The surface this nanobody covered was a largely helical face of a plasmid stabilization system protein from the candidate phyla bacteria, a mix of aliphatic, aromatic and charged side chains. All structures here were models, and every effect on binding came from a calculation rather than an experiment.

Target sequence: MELRFRESAVVDVRTFVTSYIEGFFELYSDTGIWSEDAILQNVFSNGEKLFRDLYDAIEMQLSGSRVLGRKKLDRGWYECRFRSGTRLIIVYYSEDKKARIRWIESMHIERKPIIF

Starting nanobody: QVQLQESGGGLVQAGGSLRLTCALSERDVFPLIMGWFRQPPGKEREFVASLIVDIGRTHYTDSVKGRFTISRDNAENTLYLQMNSLKTEDTAVYYCAALVLRSKTPVDVLHYWGQGTQVTVSS

Structure prediction before any mutation:
């Protein structure tokens, strides 16, 4: 099955990235342990790996002909829950079996602090 | 293959100004965060400024606050660094960087780095 992302799922990734960076500032800026410069250096140096690991986990779970542990929802959607490392990911998807496309409709990605 | 291209570097006297430009040439990406780094002679690369694209929030290293301004032209996918009141310690190779979301299916997050542009500030 070919994976494709609805605009709503793309927005979920963008929102996650923004919230992740802002959440790090909110949690750690008052401690004095991490400067804003250090946070930003880490985002630019290591951010790709985090999101590549996220994408690889999604592809591993959802690109095959069968999706293990899926839960059927109303209106022909499915729910798939899995982890990338310690991070819970919930994917909502639909299938166009004629086109052999699995549409990622929306996602929830568990927020956790950036680990240095 | 070059995804980010810096321009606008050069030689300038202290107190002068330069405007760096960074063009993102990849068409099927959305930048999530863009920024500028610099590498002074004999030193490690250091953070200068960044812009979170969706919300327009900016961050600056302390040594450039009030002198440098990061901005973006959404229509042109172009990032700018306006550098005013330049000092000799601003001499460095300046790099553009971006964390981008490739919007093709499947969706990835990638980082891009430019090749660098030399800024030399003479006394």
């Amino acid at each position: 099955m070919e994976l494709r992302f609805r605009e709503s799922a793309v927005v979920d990734v963008r929102t996650f990235v923004t919230s992740y960076i802002e959440g790090f500032f909110e949690l750690y800026s008052d401690t004095g342990i991490w400067s804003e410069d250090a946070i930003l250096q880490n985002v630019f140096s290591n951010g790709e790996k985090l999101f590549r690991d996220l994408y690889d986990a999604i592809e591993m779970q959802l690109s095959g002909s069968r999706v293990l542990g899926r839960k059927k929802l109303d209106r022909g959607w499915y729910e798939c829950r899995f982890r990338s490392g310690t991070r819970l990911i919930i994917v909502y998807y639909s299938e166009d079996k004629k086109a052999r496309i699995r549409w990622i409709e929306s996602m929830h990605i568990e927020r956790k602090p950036i680990i240095f | 293959q070059v995804q980010l291209q810096e321009s606008g570097g050069g030689l300038v006297q202290a107190g002068g100004s330069l405007r760096l430009t960074c063009a993102l040439s990849e068409r099927d990406v959305f930048p999530l965060i863009m920024g500028w780094f610099r590498q002074p002679p004999g030193k490690e690369r250091e953070f200068v400024a960044s812009l979170i694209v969706d919300i327009g929030r900016t961050h600056y290293t302390d040594s450039v606050k009030g002198r440098f301004t990061i901005s973006r032209d959404n229509a042109e996918n172009t990032l700018y660094l306006q550098m005013n009141s330049l000092k000799t310690e601003d001499t460095a190779v300046y790099y553009c960087a971006a964390l981008v979301l490739r919007s093709k299916t499947p969706v990835d997050v990638l980082h891009y780095w430019g090749q660098g542009t030399q800024v030399t500030v003479s006394s």

Numbering runs sequentially along each chain, not by an antibody scheme. Each trial was compared with the parent, meaning the best design up to that point.

Trial 1 was L99I in CDR3, where the leucine lay against target G47 and E48. Relative to the parent, it was predicted to disfavor complex formation. The isoleucine touched target V43 and F44 instead, and binder P106 lost target Y55. Branching next to the backbone may have suited this spot less well.

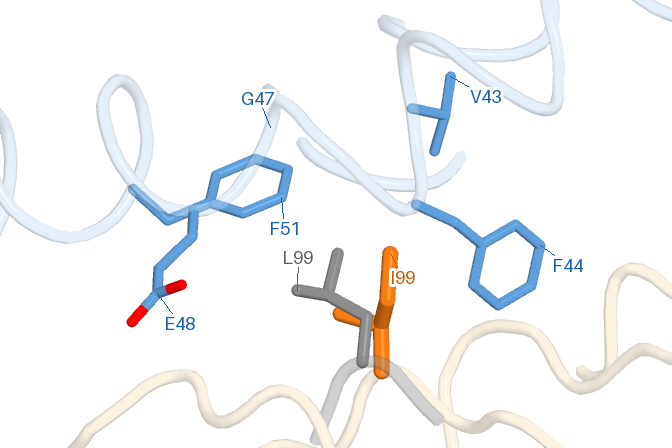
L99I with target V43, F44, G47, E48 and F51, showing the old side chain in gray, the new one in orange and the target in blue. Here and below, any dashes link polar atoms that lie close in one sampled model; the text goes by what most predictions agree on, which may be fewer bonds.

Trial 2, D54N, replaced a CDR2 aspartate that formed a salt bridge with target R14. The prediction was that the target would find this an essentially unchanged partner. The asparagine only grazed target T18, so the lost ion pair was apparently worth little, as is common when water competes for the charges.

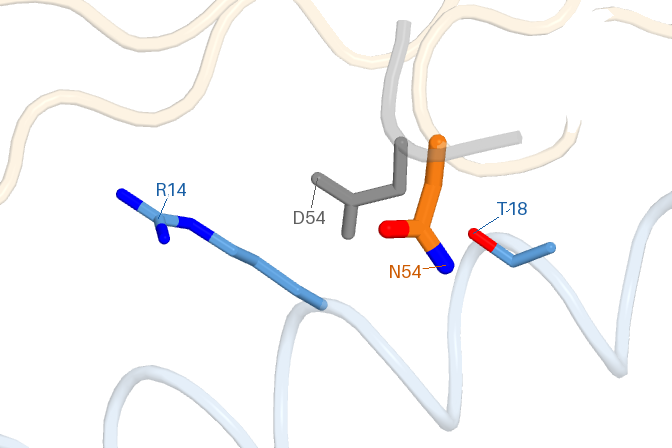
D54N with target R14 and T18.

Trial 3 was H111Y, at a CDR3 histidine that rested on target E48 and hydrogen bonded to it. The modelled association was disfavored relative to the parent. The tyrosine packed against target F44 instead, and binder F37, S50 and P106 lost contacts. The larger ring seemed a poor trade for a polar partner to the glutamate.

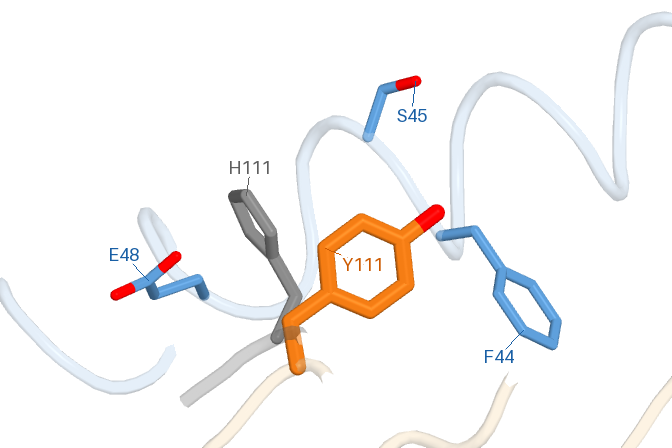
H111Y with target F44, S45 and E48.

Trial 4, I33K, changed a CDR1 isoleucine that sat against target I21 and F44. Introducing it was predicted to lower binding sharply. No reliable pose emerged, so there were no new contacts to read, but a charge between two hydrophobic side chains would probably lose its water without gaining a partner.

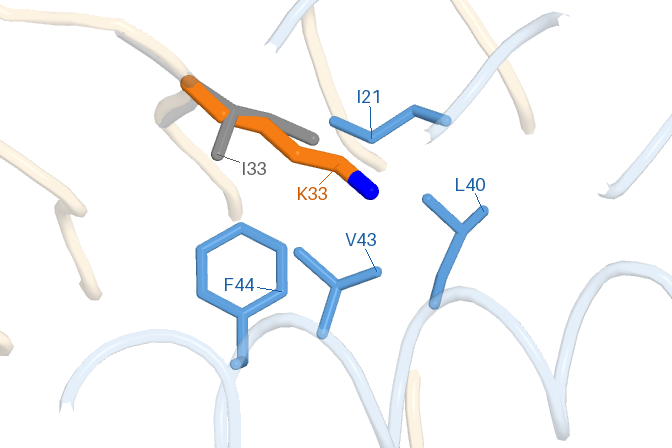
I33K laid onto the earlier design's pose, with target I21, L40, V43 and F44.

Trial 5 was S50L+A97W. The CDR2 serine touched target L40 and F44, and the CDR3 alanine also touched F44. Of the two designs, the parent was the better predicted binder. The leucine reached target F25 and L40 and the tryptophan stayed on F44, but framework F37 lost target Q41 and framework T61 lost its hydrogen bond to target D37. The added bulk may have crowded the interface, though neither substitution was tested alone.

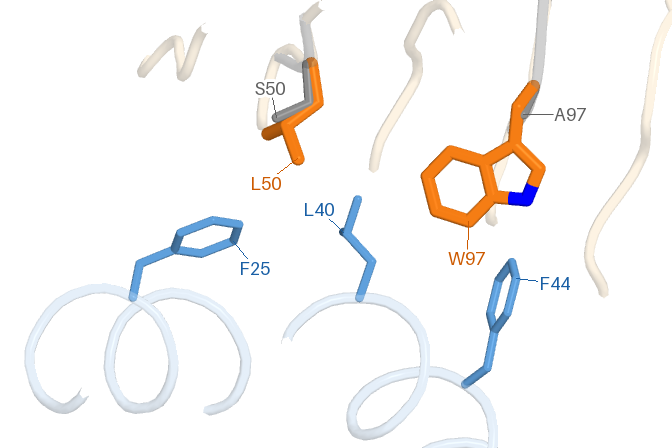
S50L+A97W with target F25, L40 and F44, the old binder laid onto the new pose.

Trial 6 was A97T+S103M, both in CDR3. The alanine touched target F44, while the serine had no consistent partner. In the model, the pair favored complex formation over the parent. The threonine kept F44 and the methionine reached target V10. Binder L99 and V107 gained target F44 and F51 respectively, although binder S50, H59 and T61 lost contacts. Covering more nonpolar surface plausibly helped, but the credit could not be divided. Both substitutions were carried forward.

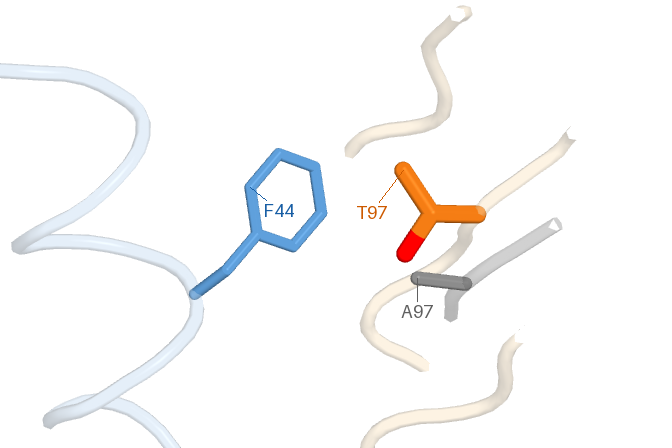
A97T with target F44.

Trial 7, L101Y, replaced a CDR3 leucine then lying against target V10 and R14. The target was expected to find this a looser partner. The tyrosine kept both neighbors and added a hydrogen bond to R14, but binder F30, L99 and V107 lost target R14, F44 and F51 respectively. Accommodating the ring may have cost more than that bond and some gains elsewhere returned.

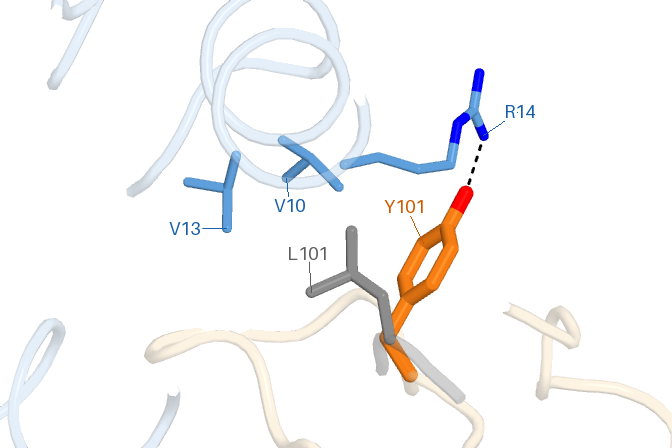
L101Y with target V10, V13 and R14.

Trial 8 was R57T, at a CDR2 arginine that packed against target E22 and formed a salt bridge with it. The computed association was on par with the parent. The threonine made no lasting contact, which suggested that this ion pair, too, contributed little.

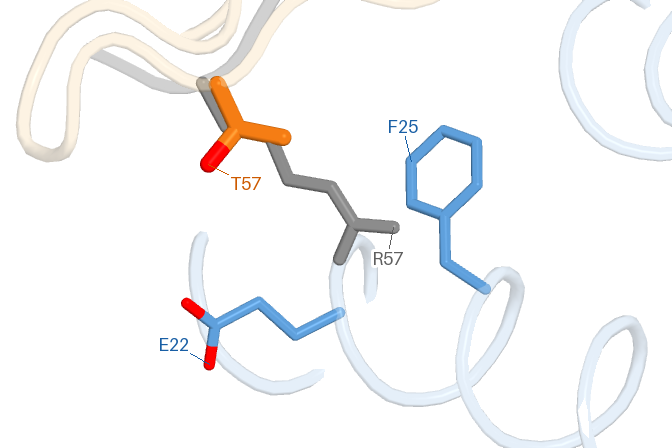
R57T with target E22 and F25.

Trial 9 was D108A+L110Y in CDR3. The aspartate paired with target R52, and the leucine only brushed target E48. Introducing both was predicted to leave binding about where it was. The alanine lost the salt bridge, the tyrosine remained marginal at E48, and contacts elsewhere came and went. Neither position looked like an anchor, although opposing effects could have cancelled.

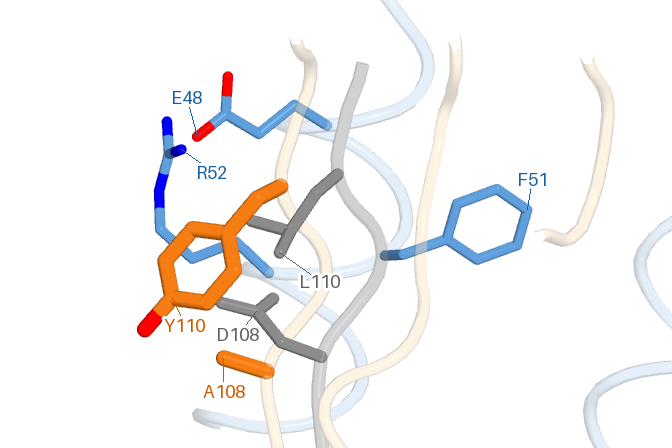
D108A+L110Y with target E48, F51 and R52.

Trial 10 was L99Y, with the CDR3 leucine now resting on target F44 and G47. Between parent and variant, the better predicted binder was the parent, by a wide margin. The tyrosine packed against target F44 and E48 and hydrogen bonded to the F44 backbone, while binder K65 gained a salt bridge to target E36. These contacts did not explain the drop; one possibility was that the hydroxyl was costly to bury against the helix.

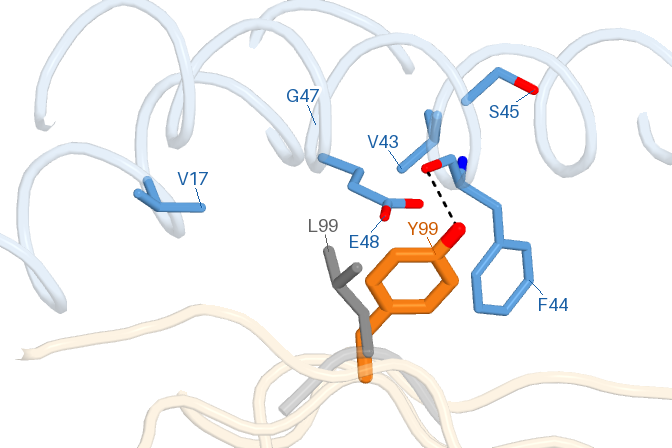
L99Y with target V17, V43, F44, S45, G47 and E48.

Trial 11, L99N, replaced the same leucine on target F44 and G47. Relative to the parent, it strongly disfavored complex formation in the model. The asparagine kept only F44, and framework F37 lost its own contact with that ring. Since asparagine is close to leucine in shape, its polarity was the likelier problem.

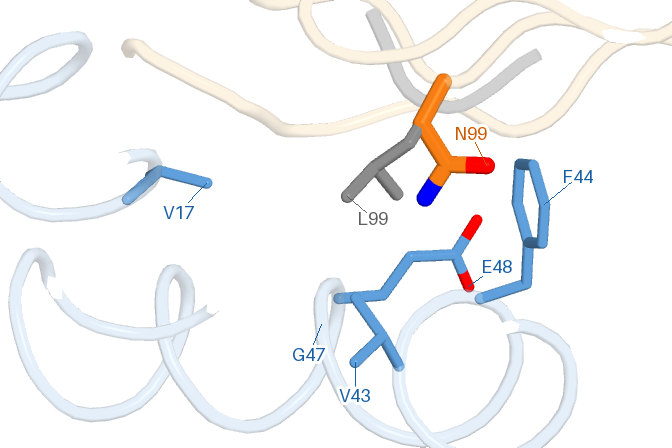
L99N with target V17, V43, F44, G47 and E48.

Trial 12 was F30I+R57F. The CDR1 phenylalanine lay against target R14, and the CDR2 arginine paired with target E22. With both built in, the nanobody was predicted to be a looser partner. The isoleucine only skimmed target V10 and R14, the new phenylalanine hardly reached E22, and binder L99 lost target G47. Because R57T had been tolerated, suspicion fell on losing the ring at 30, but this trial did not isolate it.

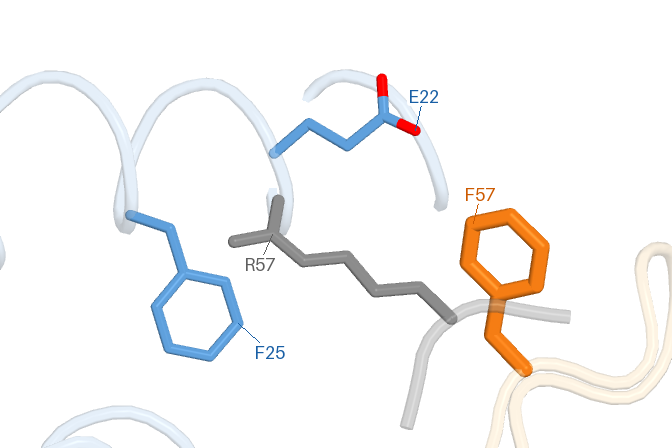
R57F with target E22 and F25.

Trial 13, L110Q, changed the CDR3 leucine that brushed target E48. The predicted association was favored over the parent. The glutamine was just as marginal at E48, while binder S50, D54 and H59 gained packing on target F44, R14 and L40 respectively, and binder L99 lost F44. Its own contacts offered no explanation, though a polar group may have suited this fringe position or let the loop settle differently. L110Q was carried forward.

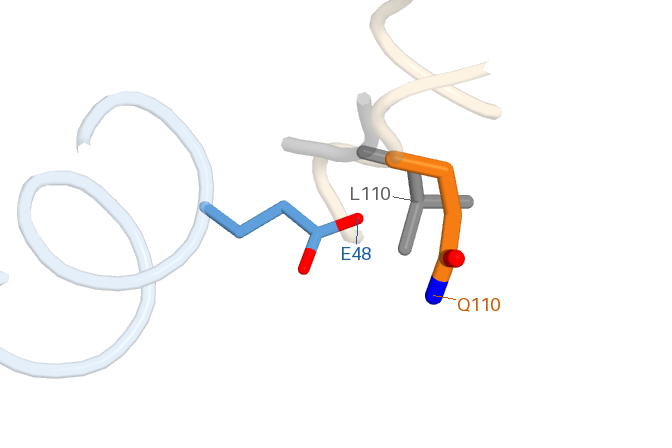
L110Q with target E48.

Trial 14 was F30Y, adding a hydroxyl to the CDR1 ring on target R14. Introducing it was expected to lower binding. The tyrosine still packed against R14, and the only loss was binder P106 on target Y55. The cause was unclear, but together with trial 12 the result pointed to a preference for phenylalanine here.

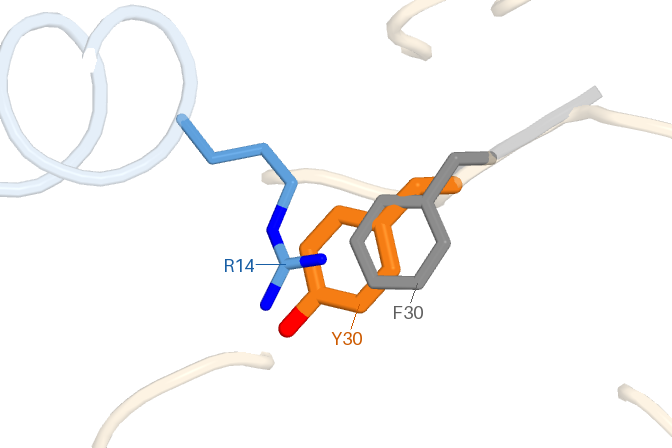
F30Y with target R14.

Trial 15, V109L, lengthened a CDR3 valine that touched target F51. Of the two designs, the variant was by far the better predicted binder. The leucine kept F51 and also reached target G47. Glycine has no side chain and leaves a hollow on a helix, which the longer residue plausibly filled. Packing also rearranged elsewhere: binder I33 traded target F44 for F25 and L40, and framework F37 traded target Q41 and F44 for L40. V109L was carried forward.

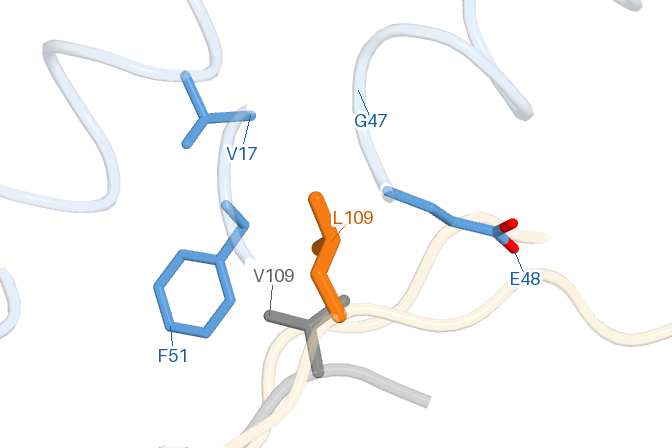
V109L with target V17, G47, E48 and F51.

Trial 16 was L99F, at a CDR3 leucine that in this parent touched target F44. It was predicted to leave complex formation essentially unaffected. The phenylalanine spread across target I21, F44, G47 and E48, while binder I33, S50 and I55 lost contacts, perhaps cancelling the gain. A ring could evidently fit, which pointed to the hydroxyl as tyrosine's problem, although the parent had changed since that trial.

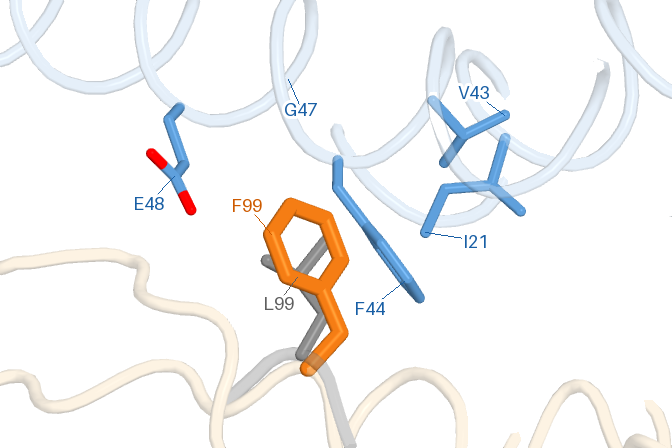
L99F with target I21, V43, F44, G47 and E48.

Trial 17 was T97F+L109N in CDR3. The threonine touched target F44, and the leucine covered target G47 and F51. The target was predicted to find this a far looser partner. The pose shifted, with the phenylalanine on target L40 and F44 and the asparagine out of steady contact. Binder I33 left target F25 and L40, and new backbone hydrogen bonds from CDR1 to target R14 did not compensate. Losing hydrophobic cover at 109 and crowding at 97 were both plausible causes and could not be separated.

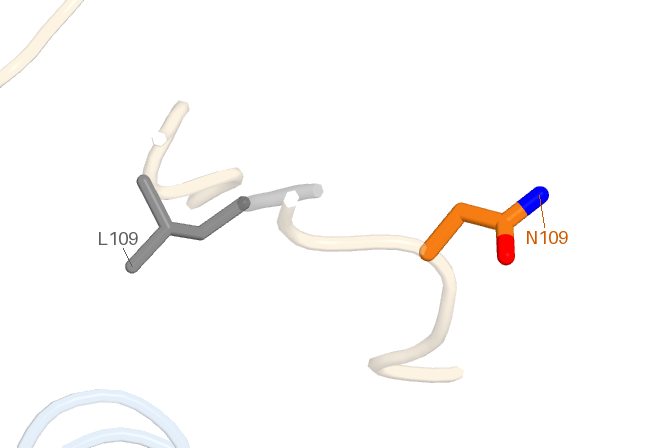
L109N, with the old binder laid onto the new pose and no target residue close enough to draw.

The best design overall came from trial 15 and carried A97T+S103M+V109L+L110Q. It was predicted to bind far better than the starting nanobody, with a confidently modelled interface.

Final sequence: QVQLQESGGGLVQAGGSLRLTCALSERDVFPLIMGWFRQPPGKEREFVASLIVDIGRTHYTDSVKGRFTISRDNAENTLYLQMNSLKTEDTAVYYCTALVLRMKTPVDLQHYWGQGTQVTVSS

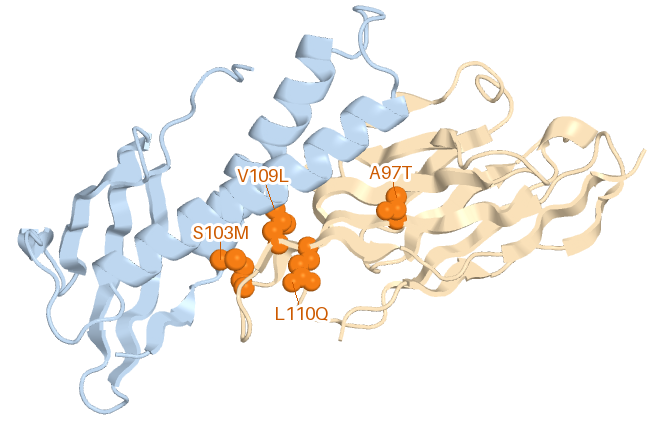
The final complex, with the target in pale blue, the binder in pale orange and the side chains that differ from the start as orange spheres.

What the predictions favored on this target was close, nonpolar packing. Binder I33 covered target I21, F25 and L40, supported by framework F37 and F47 on L40. Binder 99 needed a nonpolar side chain against target F44, with leucine or phenylalanine preferred to isoleucine, and binder 109 did best as leucine over target G47 and F51. A small residue at binder 97 and methionine at 103, which ended up against target F5, V10, V13 and F51, were favored as a pair. Around that core, the models preferred binder F30 on target R14, L101 near target V13, H111 beside target E48 and glutamine at the peripheral position 110.

The substitutions to avoid, by the same predictions, were a charge at binder 33, polar groups at 99, and tyrosine at 30, 101 or 111. Both designs with a large aromatic at 97 also fared worse, though each carried a second change. The salt bridges from binder 54, 57 and 108 each appeared dispensable, and new hydrogen bonds did not make up for a poorer fit on the hydrophobic surface.